# Substitutions in a nanobody against holo-[acyl-carrier-protein] synthase

The target is holo-[acyl-carrier-protein] synthase from an unclassified member of Candidatus Omnitrophota.

Target sequence: MKILQGIDLVKISRMEAAIKRGGKRFLERVFSKAERKYCSGKRMMFEHYAARFAAKEALIKATGIRLKKGQRLAEIEVRHEKTGKPFLSLTTAMRRAARLDARDRVELSIAHEREYAIANVVIVKPR

Starting nanobody, numbered sequentially along the chain: EVQLVESGGGVVQPGGSLRLSCVASRITSTLVAMAWYRQTPGNQRDWLATIMIFGNTYYADSVKGRFTVSRDNAKNTVYLQMNSLRPEDTALYYCRDDLHEYWGQGTLVTVSS

Predicted complex (target, then binder):
């Protein structure tokens, strides 16, 4: 059994500034359409954007992927179960780049409070 | 944690040019948004330019048309080409991973006749 971990901390005000400076082009390249719809519907939208960004970065830290030409952070998507629990959904290309197969478990936890959003990713590889 | 090291600062005459470099090492993130800031004594750091990993660039009004940010992702390096330099551009120049709390040490640019 092998365990991989990644953690990322994002200051929410910096995410707000990045979105305001980069606009639609930034949003579309970093966040999926579903993520943008979810976050933009929240009163505290920048907390939710920062949390999604932190989750993507945490996955990258856990797996060691580096984005290649043509790949986008939007390909690492934060989604929600019916219970409201967040989970990561990756495109086929991104799963392959991350060396994640069907036996691997990817667990996500996110939190945000006032100034910061934090995400942790734990990956369990059975053997 | 990323480590950022700026270089390329120096003394230049008004109207001159300089190219700053920022090399990132110990990289555990994608460096999605890299930015340049500058600081004069007694003042806050002023944002100058941002470059996205995707190539998009954004500039403060004070430097539009004179400064150009670029990046070489294979070398984990971000550049700031500074043209038509003015005495008010004299400052300590920093690069930053703009979505995280990572700063370089800075490189000094002096514009004087």
């Amino acid at each position: 059994m092998k365990i991989l971990q990644g953690i990322d901390l994002v200051k929410i005000s910096r995410m707000e500034a990045a979105i305001k400076r980069g606009g639609k082009r930034f949003l579309e390249r970093v966040f999926s359409k579903a993520e943008r719809k979810y976050c933009s519907g929240k009163r505290m939208m920048f907390e939710h954007y920062a949390a999604r960004f932190a989750a993507k970065e945490a996955l990258i830290k856990a797996t060691g992927i580096r984005l290649k030409k043509g790949q986008r952070l939007a390909e690492i998507e934060v989604r929600h179960e019916k219970t409201g629990k967040p989970f990561l959904s990756l495109t086929t290309a991104m799963r392959r780049a991350a060396r994640l197969d069907a036996r691997d478990r990817v667990e996500l936890s996110i939190a945000h409070e006032r100034e910061y959003a934090i995400a942790n990713v734990v990956i369990v590889k059975p053997r | 944690e990323v480590q950022l090291v700026e270089s390329g600062g120096g003394v230049v005459q008004p109207g001159g040019s300089l190219r700053l470099s920022c090399v990132a090492s110990r990289i555990t993130s994608t460096l999605v948004a890299m930015a340049w800031y500058r600081q004069t004594p007694g003042n806050q750091r002023d944002w100058l330019a941002t470059i996205m990993i995707f190539g998009n660039t954004y500039y403060a009004d004070s430097v539009k048309g004179r400064f150009t940010v670029s990046r070489d992702n294979a070398k984990n390096t971000v550049y700031l080409q500074m043209n038509s330099l003015r005495p008010e551009d004299t400052a300590l120049y920093y690069c930053r991973d703009d979505l995280h709390e990572y700063w370089g040490q800075g490189t000094l640019v002096t514009v004087s006749s």

All structures and binding effects described here are computed, not measured, and may be mistaken.

## Candidate 1: T30I

T30I, in the binder's CDR1, lowers predicted affinity. In the starting design, T30 hydrogen-bonds to the target's helical residue E57 through both side chain and backbone, and lies against the target's I60 and L67. Isoleucine keeps the branched shape of threonine but is larger and has no hydroxyl to offer a carboxylate. The variant cannot be placed reliably on the target, so blaming the missing hydrogen bond is an inference. The starting design is retained.

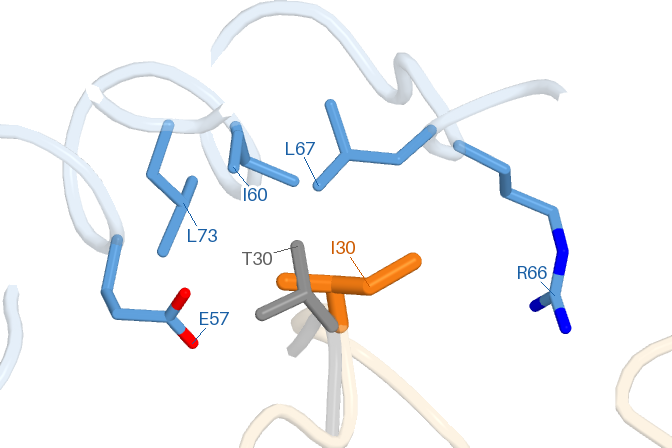
T30I, laid onto the earlier pose near target E57, I60, R66, L67 and L73, with the old side chain gray, the new one orange and target residues blue. Here and below, any dashes link polar atoms that lie close in one sampled model; the description keeps to bonds found in a majority of the models.

## Candidate 2: A33W

A33W, also in CDR1, brings a predicted gain. Alanine makes no lasting contact, whereas tryptophan lies along a target helix, against R14, A17, A18 and R21. This surface suits a broad ring: the alanines leave room, and the long arginine side chains offer nonpolar stems and charged groups that can rest on an aromatic face.

The binder also shifts. Its S29 gains a hydrogen bond to target E57, its F54 backbone one to target R25, and its Y58 one to the backbone of target R21, while its W47 and R96 give up packing contacts. The gain probably reflects both the ring and the new seating. A33W is carried forward.

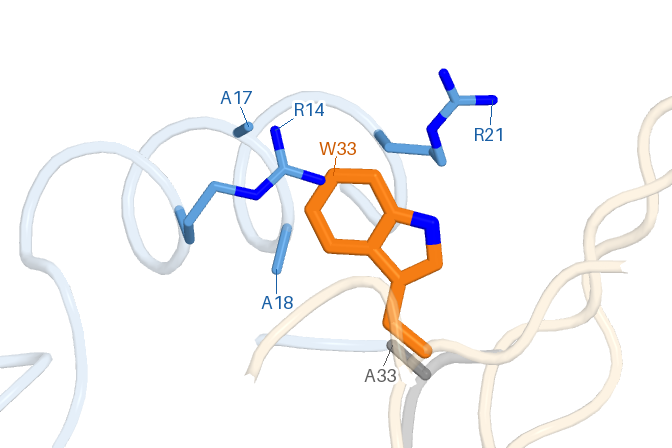
A33W with target R14, A17, A18 and R21.

## Candidate 3: T30V

With T30V, computed binding goes down sharply from that of the best design so far. The binder's T30 now touches target I60 and L73 and still hydrogen-bonds to E57. Valine is almost the same size and shape, with a methyl in place of the hydroxyl, so extra bulk is an unlikely cause. No dependable pose emerges, but the comparison suggests that the hydroxyl matters. Threonine stays.

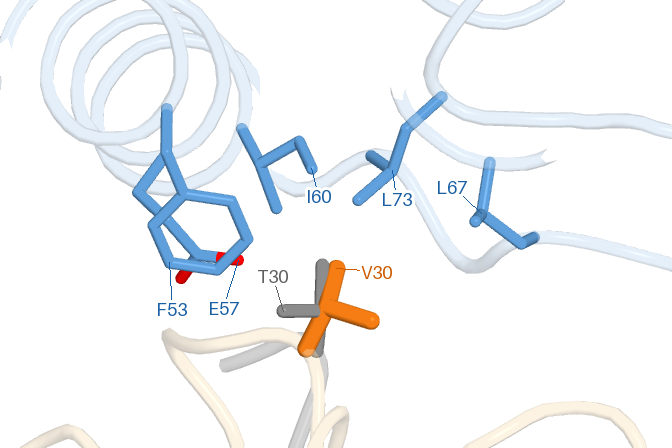
T30V with target F53, E57, I60, L67 and L73.

## Candidate 4: T28S + E101K

T28S + E101K is far inferior by the score. The binder's T28, in CDR1, rests on target I60 and G64, and serine lacks the methyl that can serve such contacts. Its E101, in CDR3, forms a salt bridge with target K11 and lies against R14, so lysine would bring a positive charge toward positive neighbours. Repulsion is a plausible cause, but the pose is uncertain and the two effects cannot be separated. Neither substitution is kept.

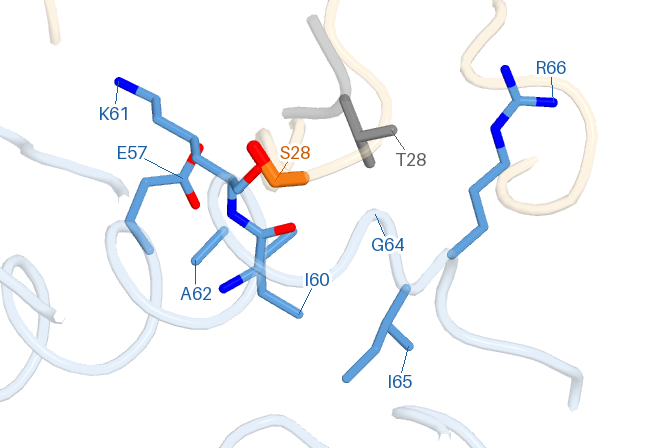
T28S, laid onto the earlier pose near target E57, I60, K61, G64 and R66.

## Candidate 5: S29D

Predicted affinity falls steeply with S29D. The binder's S29, in CDR1, hydrogen-bonds to target E57. Aspartate normally cannot donate such a bond from its side chain, and it would set one negative charge beside another. This mismatch is the likely explanation, although the variant has no trustworthy pose in which to check it. Serine is retained.

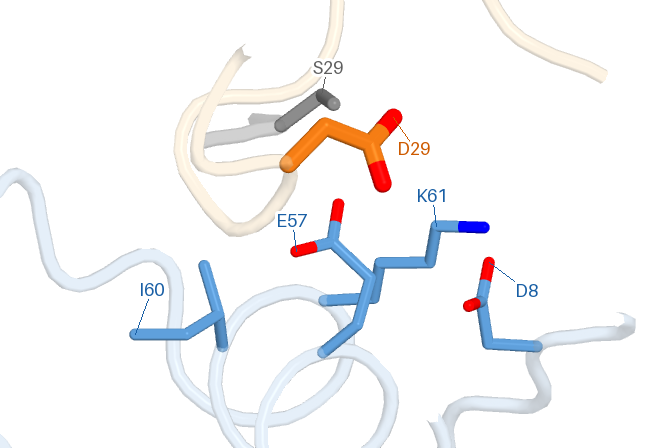
S29D, laid onto the earlier pose near target D8, E57, I60 and K61.

## Candidate 6: T30S + W33F

T30S + W33F gives a predicted loss. The binder's S30 preserves the hydrogen bonding to target E57 but loses threonine's packing on E57, I60 and L73. Its F33 touches target A18 and F26, no longer spanning the helix from R14 to R21.

The pose shifts, and the hydrogen bonds that binder S29, F54 and Y58 gained with tryptophan disappear. New packing by binder V32, W47 and F54 apparently does not compensate. Either smaller side chain could be responsible, and the pair is discarded.

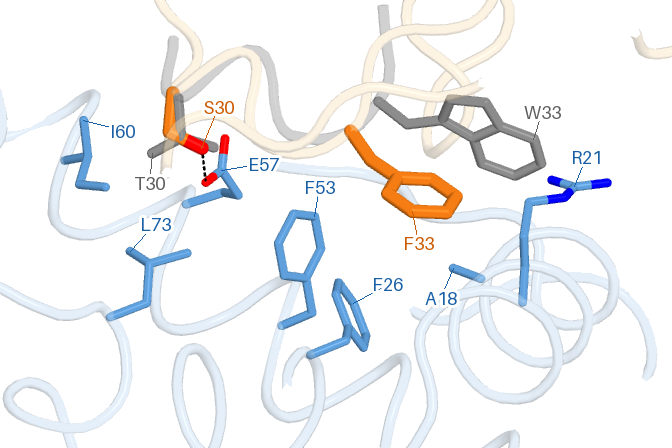
T30S + W33F with target A18, R21, F26, E57, I60 and L73.

## Candidate 7: N56L

N56L, in CDR2, produces a large predicted gain. The binder's N56 only grazes target G22 and R25 in the best design so far, so its amide has little to do. Leucine settles against both. A glycine in a helix leaves an exposed patch that a nonpolar side chain can cover, and the stem of the arginine extends that surface.

Nearby, binder V32 now packs against target F26, and binder I53 against F26 and L73. The benefit therefore seems to include a closer fit across the neighbouring hydrophobic patch. N56L is carried forward alongside A33W.

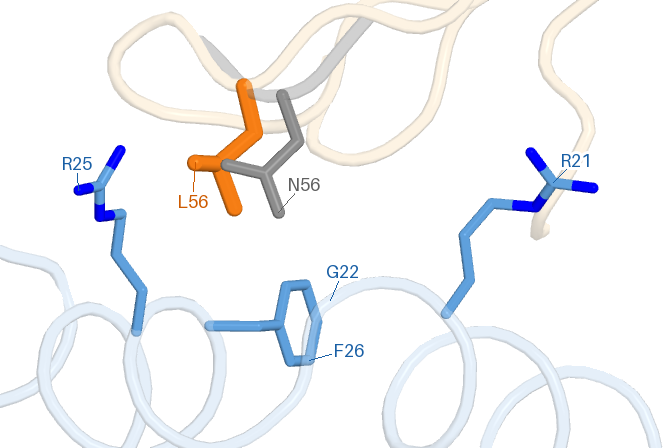
N56L with target R21, G22, R25 and F26.

## Candidate 8: Y58F + H100F

Computed binding drops heavily with Y58F + H100F. The binder's Y58, in CDR2, lies on target R21 and hydrogen-bonds to its backbone. Its H100, in CDR3, hydrogen-bonds to the target's strand residue D8 and touches F53 and E57. Phenylalanine keeps a ring at each position but removes the polar atoms, and at position 100 it would face acidic residues it cannot bond with. With no reliable pose and two simultaneous changes, the loss cannot be assigned to either. Both are dropped.

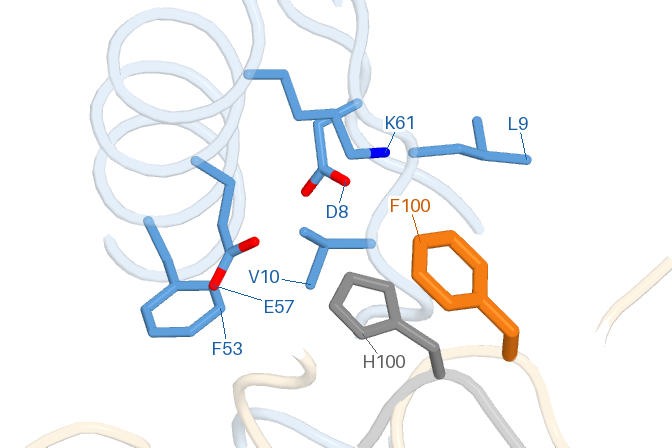
H100F with target D8, L9, V10, F53, E57 and K61.

## Candidate 9: T28I

T28I makes predicted affinity fall a long way. The binder's T28 sits against target I60 and G64, where a helix gives way to a loop. Although isoleucine is more hydrophobic, it makes no persistent contact here. Other contacts go too: the backbone hydrogen bond from binder T30 to target E57, and the packing of binder L56 on G22 and H100 on E57. The larger branched side chain may fit poorly enough to loosen the wider interface. Threonine remains.

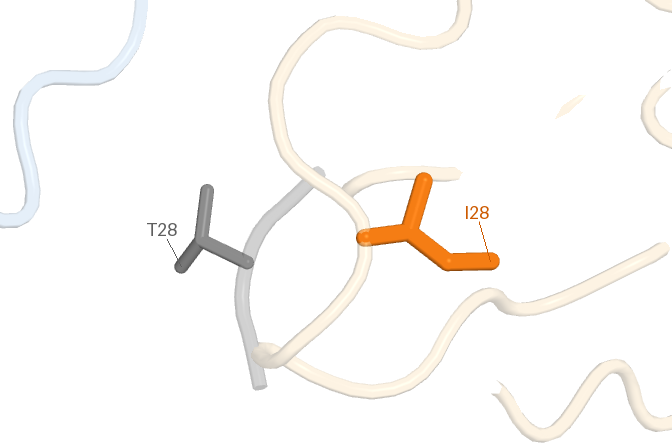
T28I, with the old binder laid onto the new pose and no target residue close enough to be drawn.

## Candidate 10: T30K

T30K leads to a large predicted loss. Lysine might in principle pair with target E57, but the binder's T30 bonds to that residue at short range while fitting against target I60 and L73. A long, flexible, charged side chain is probably unable to do both. The variant finds no convincing pose, leaving this explanation tentative, and it is set aside.

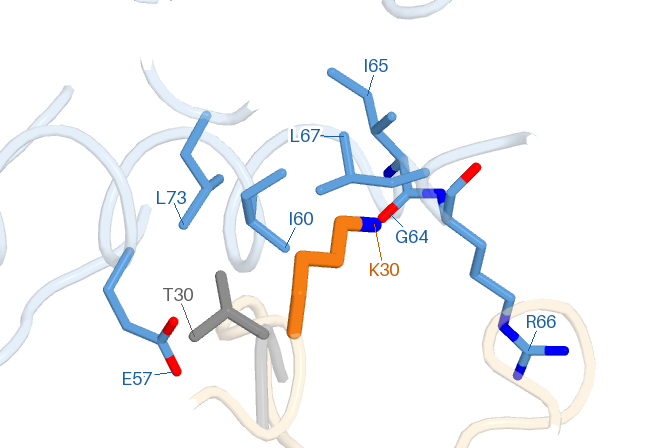
T30K, laid onto the earlier pose near target E57, I60, R66, L67 and L73.

## Candidate 11: V32L

By the score, V32L is much inferior to the best design so far. The binder's V32, in CDR1, contacts target F26 and F53. Leucine keeps these contacts and also reaches target V30, yet binder I53 loses its hold on F26 and L73, and binder T30 comes away from I60. The added bulk appears to prop the surfaces apart, so a local contact is gained at the expense of its neighbours. The substitution is not kept.

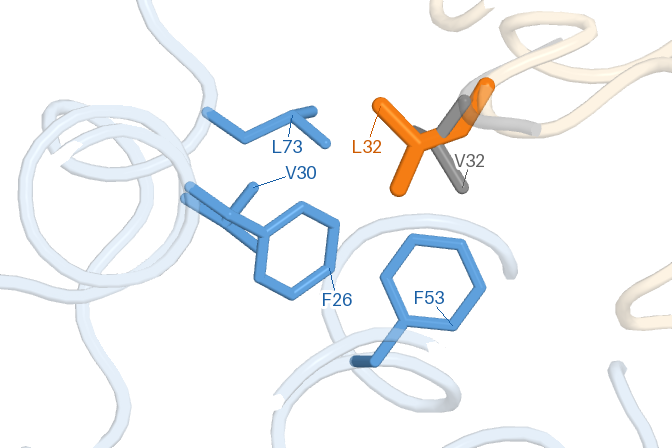
V32L with target F26, V30, F53 and L73.

## Candidate 12: V32A + W33V

With V32A + W33V, predicted affinity declines greatly. The binder's A32 still touches target F53 but no longer F26. Its V33 merely brushes F26, abandoning the helical surface from R14 to R21 that tryptophan covered.

The binder's Y37, W47 and Y58 find new contacts, while its I27, T28 and T30 lose packing on target K61, G64 and L73, respectively. Removal of the large ring is a reasonable suspect, given the predicted gain from A33W, but this pair does not isolate it. The best design so far is unchanged.

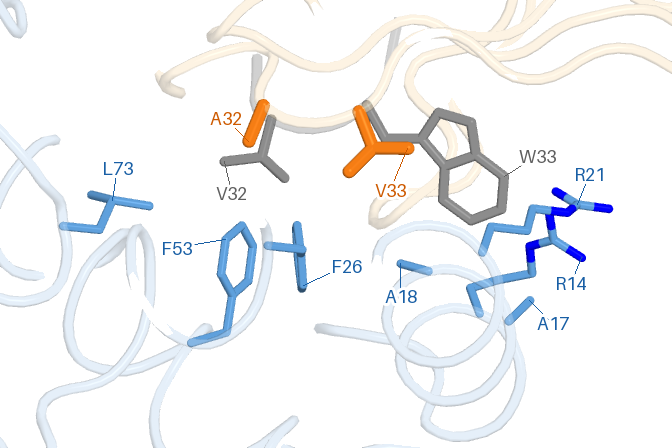
V32A + W33V with target R14, A17, A18, R21, F26, F53 and L73.

## Candidate 13: I27A + Y58F

I27A + Y58F sends computed binding down substantially. In CDR1, the binder's I27 lies against target K61, and alanine makes no stable contact in its place. The binder's F58, lacking the tyrosine hydroxyl, loses the hydrogen bond to the backbone of target R21 and rests on G22 instead.

The binder shifts, gaining contacts through W33, Y37 and W47 but losing its S29 hydrogen bond to target E57 and some packing by T28 and T30. Either substitution could have unsettled the pose, and neither is carried forward.

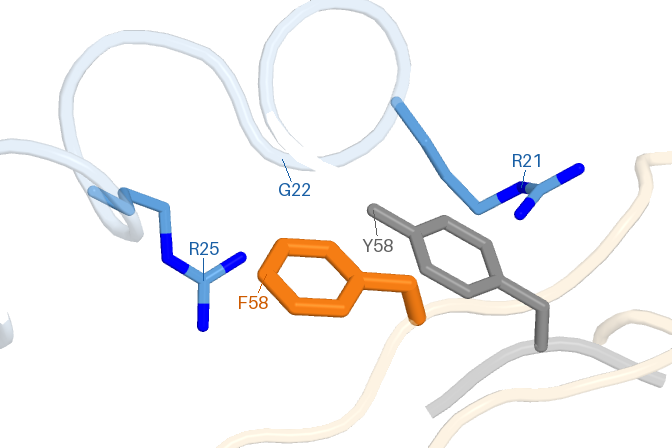
Y58F with target R21, G22 and R25.

## Candidate 14: T30Y + Y58W

A large predicted loss follows T30Y + Y58W. The binder's Y30 has a hydroxyl, but at the far end of a ring: it bonds to the backbone of target G64 and packs on I60 and G64, leaving E57. The binder's W58 lies on target G22 and F26, giving up the hydrogen bond to R21.

In the shifted pose, binder I27 and T28 lose contacts as well. Both larger rings find partners, but these seem to be poor replacements for the original ones. Their separate effects are unknown, and the pair is rejected.

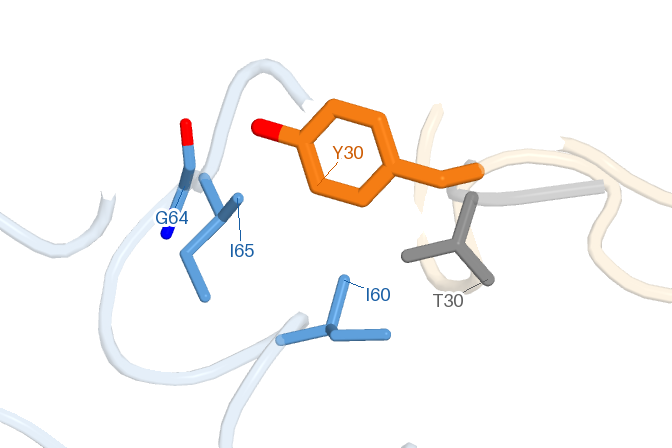
T30Y with target I60, G64 and I65, the old binder laid onto the new pose.

## Candidate 15: T28M

Predicted affinity falls with T28M. The binder's methionine keeps contact with target G64 and reaches the loop residue R66, but leaves I60. Elsewhere, binder I53 loses its packing on target F26, and binder E101 loses a salt bridge with R14. The penalty is smaller than for isoleucine, perhaps because an unbranched side chain can bend toward the loop. The compact threonine is retained.

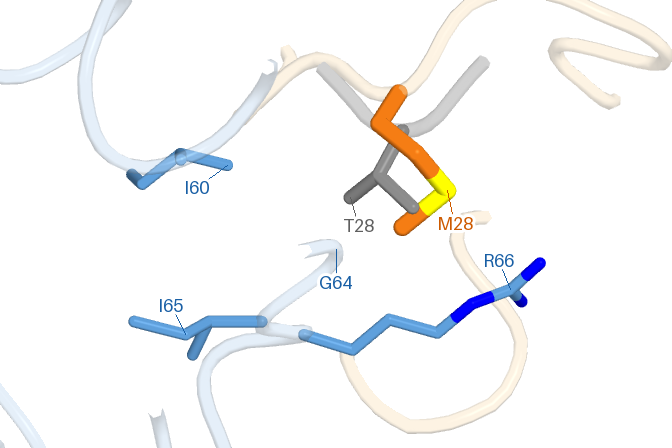
T28M with target I60, G64, I65 and R66.

## Candidate 16: V32A + F54Y

V32A + F54Y raises predicted affinity. In CDR2, the binder's F54 lies against target R29 and R72. Tyrosine keeps both contacts, adds packing on V30 and hydrogen-bonds to the backbone of target L73; its own backbone bonds to R25. The binder's A32 touches target F53 but gives up F26. Binder T28 also gains a hydrogen bond to target R66, while binder H100 leaves F53.

The tyrosine hydroxyl offers an attractive explanation, since it adds a polar anchor without sacrificing the ring. Neither substitution is tested alone, however, so the credit belongs to the pair, and both are kept. The result does show that alanine can be accommodated at position 32, which points more strongly to W33V as the problem in candidate 12.

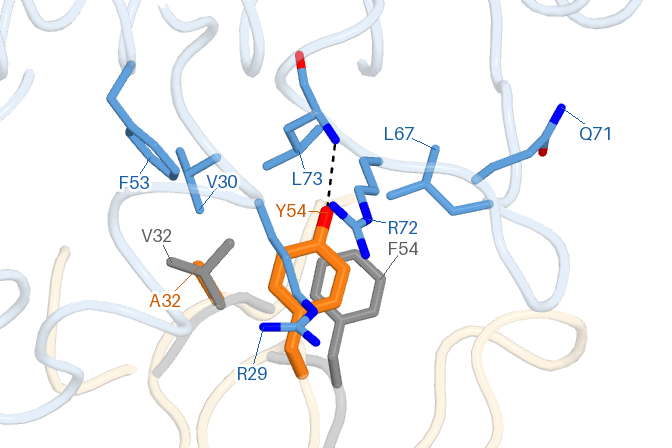
V32A + F54Y with target R29, V30, F53, R72 and L73.

## The final design

Candidate 16 is the best design overall, differing from the start by V32A + A33W + F54Y + N56L. Its predicted affinity is far higher than that of the starting design, and its interface is modelled with confidence.

Final nanobody: EVQLVESGGGVVQPGGSLRLSCVASRITSTLAWMAWYRQTPGNQRDWLATIMIYGLTYYADSVKGRFTVSRDNAKNTVYLQMNSLRPEDTALYYCRDDLHEYWGQGTLVTVSS

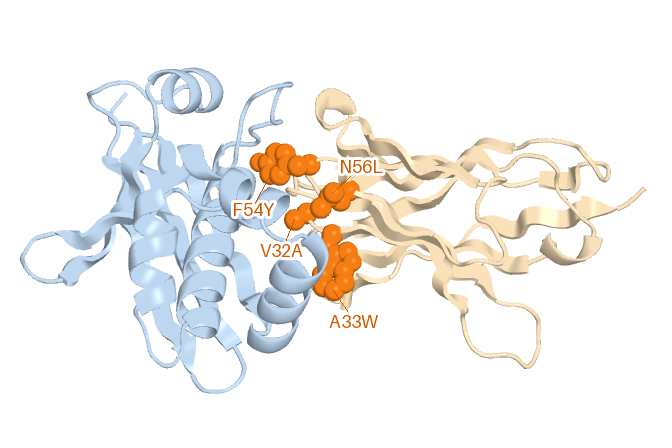
The whole final complex, with the target pale blue, the binder pale orange and the side chains that differ from the start shown as orange spheres.

## What this target wants from a binder

The predictions favor nonpolar coverage of the target's helical surface from R14 to R25. The clearest evidence comes from single substitutions: tryptophan at binder position 33, over target R14, A17, A18 and R21, and leucine at position 56, over G22 and R25. Beside these, binder M52 and I53 cover target F26. Position 32, facing target F53, appears to need a small side chain, with alanine favored in combination with Y54, whose ring lies on target R29 and R72 and whose hydroxyl can reach the backbone of L73.

Around target E57 and I60, the predictions favor short hydroxyl-bearing side chains: serine at binder position 29 and threonine at 28 and 30. The rest of the modelled interface includes binder I27 on target K61, Y58 bonded to the backbone of R21, H100 bonded to D8, and E101 paired with K11. These four appear worth preserving, though each is changed only alongside another residue.

The changes to avoid, on these predictions, are extra bulk at binder positions 28, 30 and 32, loss of the hydroxyl at 30, and a negative charge at 29. With less certainty, the same holds for a smaller side chain at 33, a positive charge at 101, and loss of the polar groups at 58 and 100.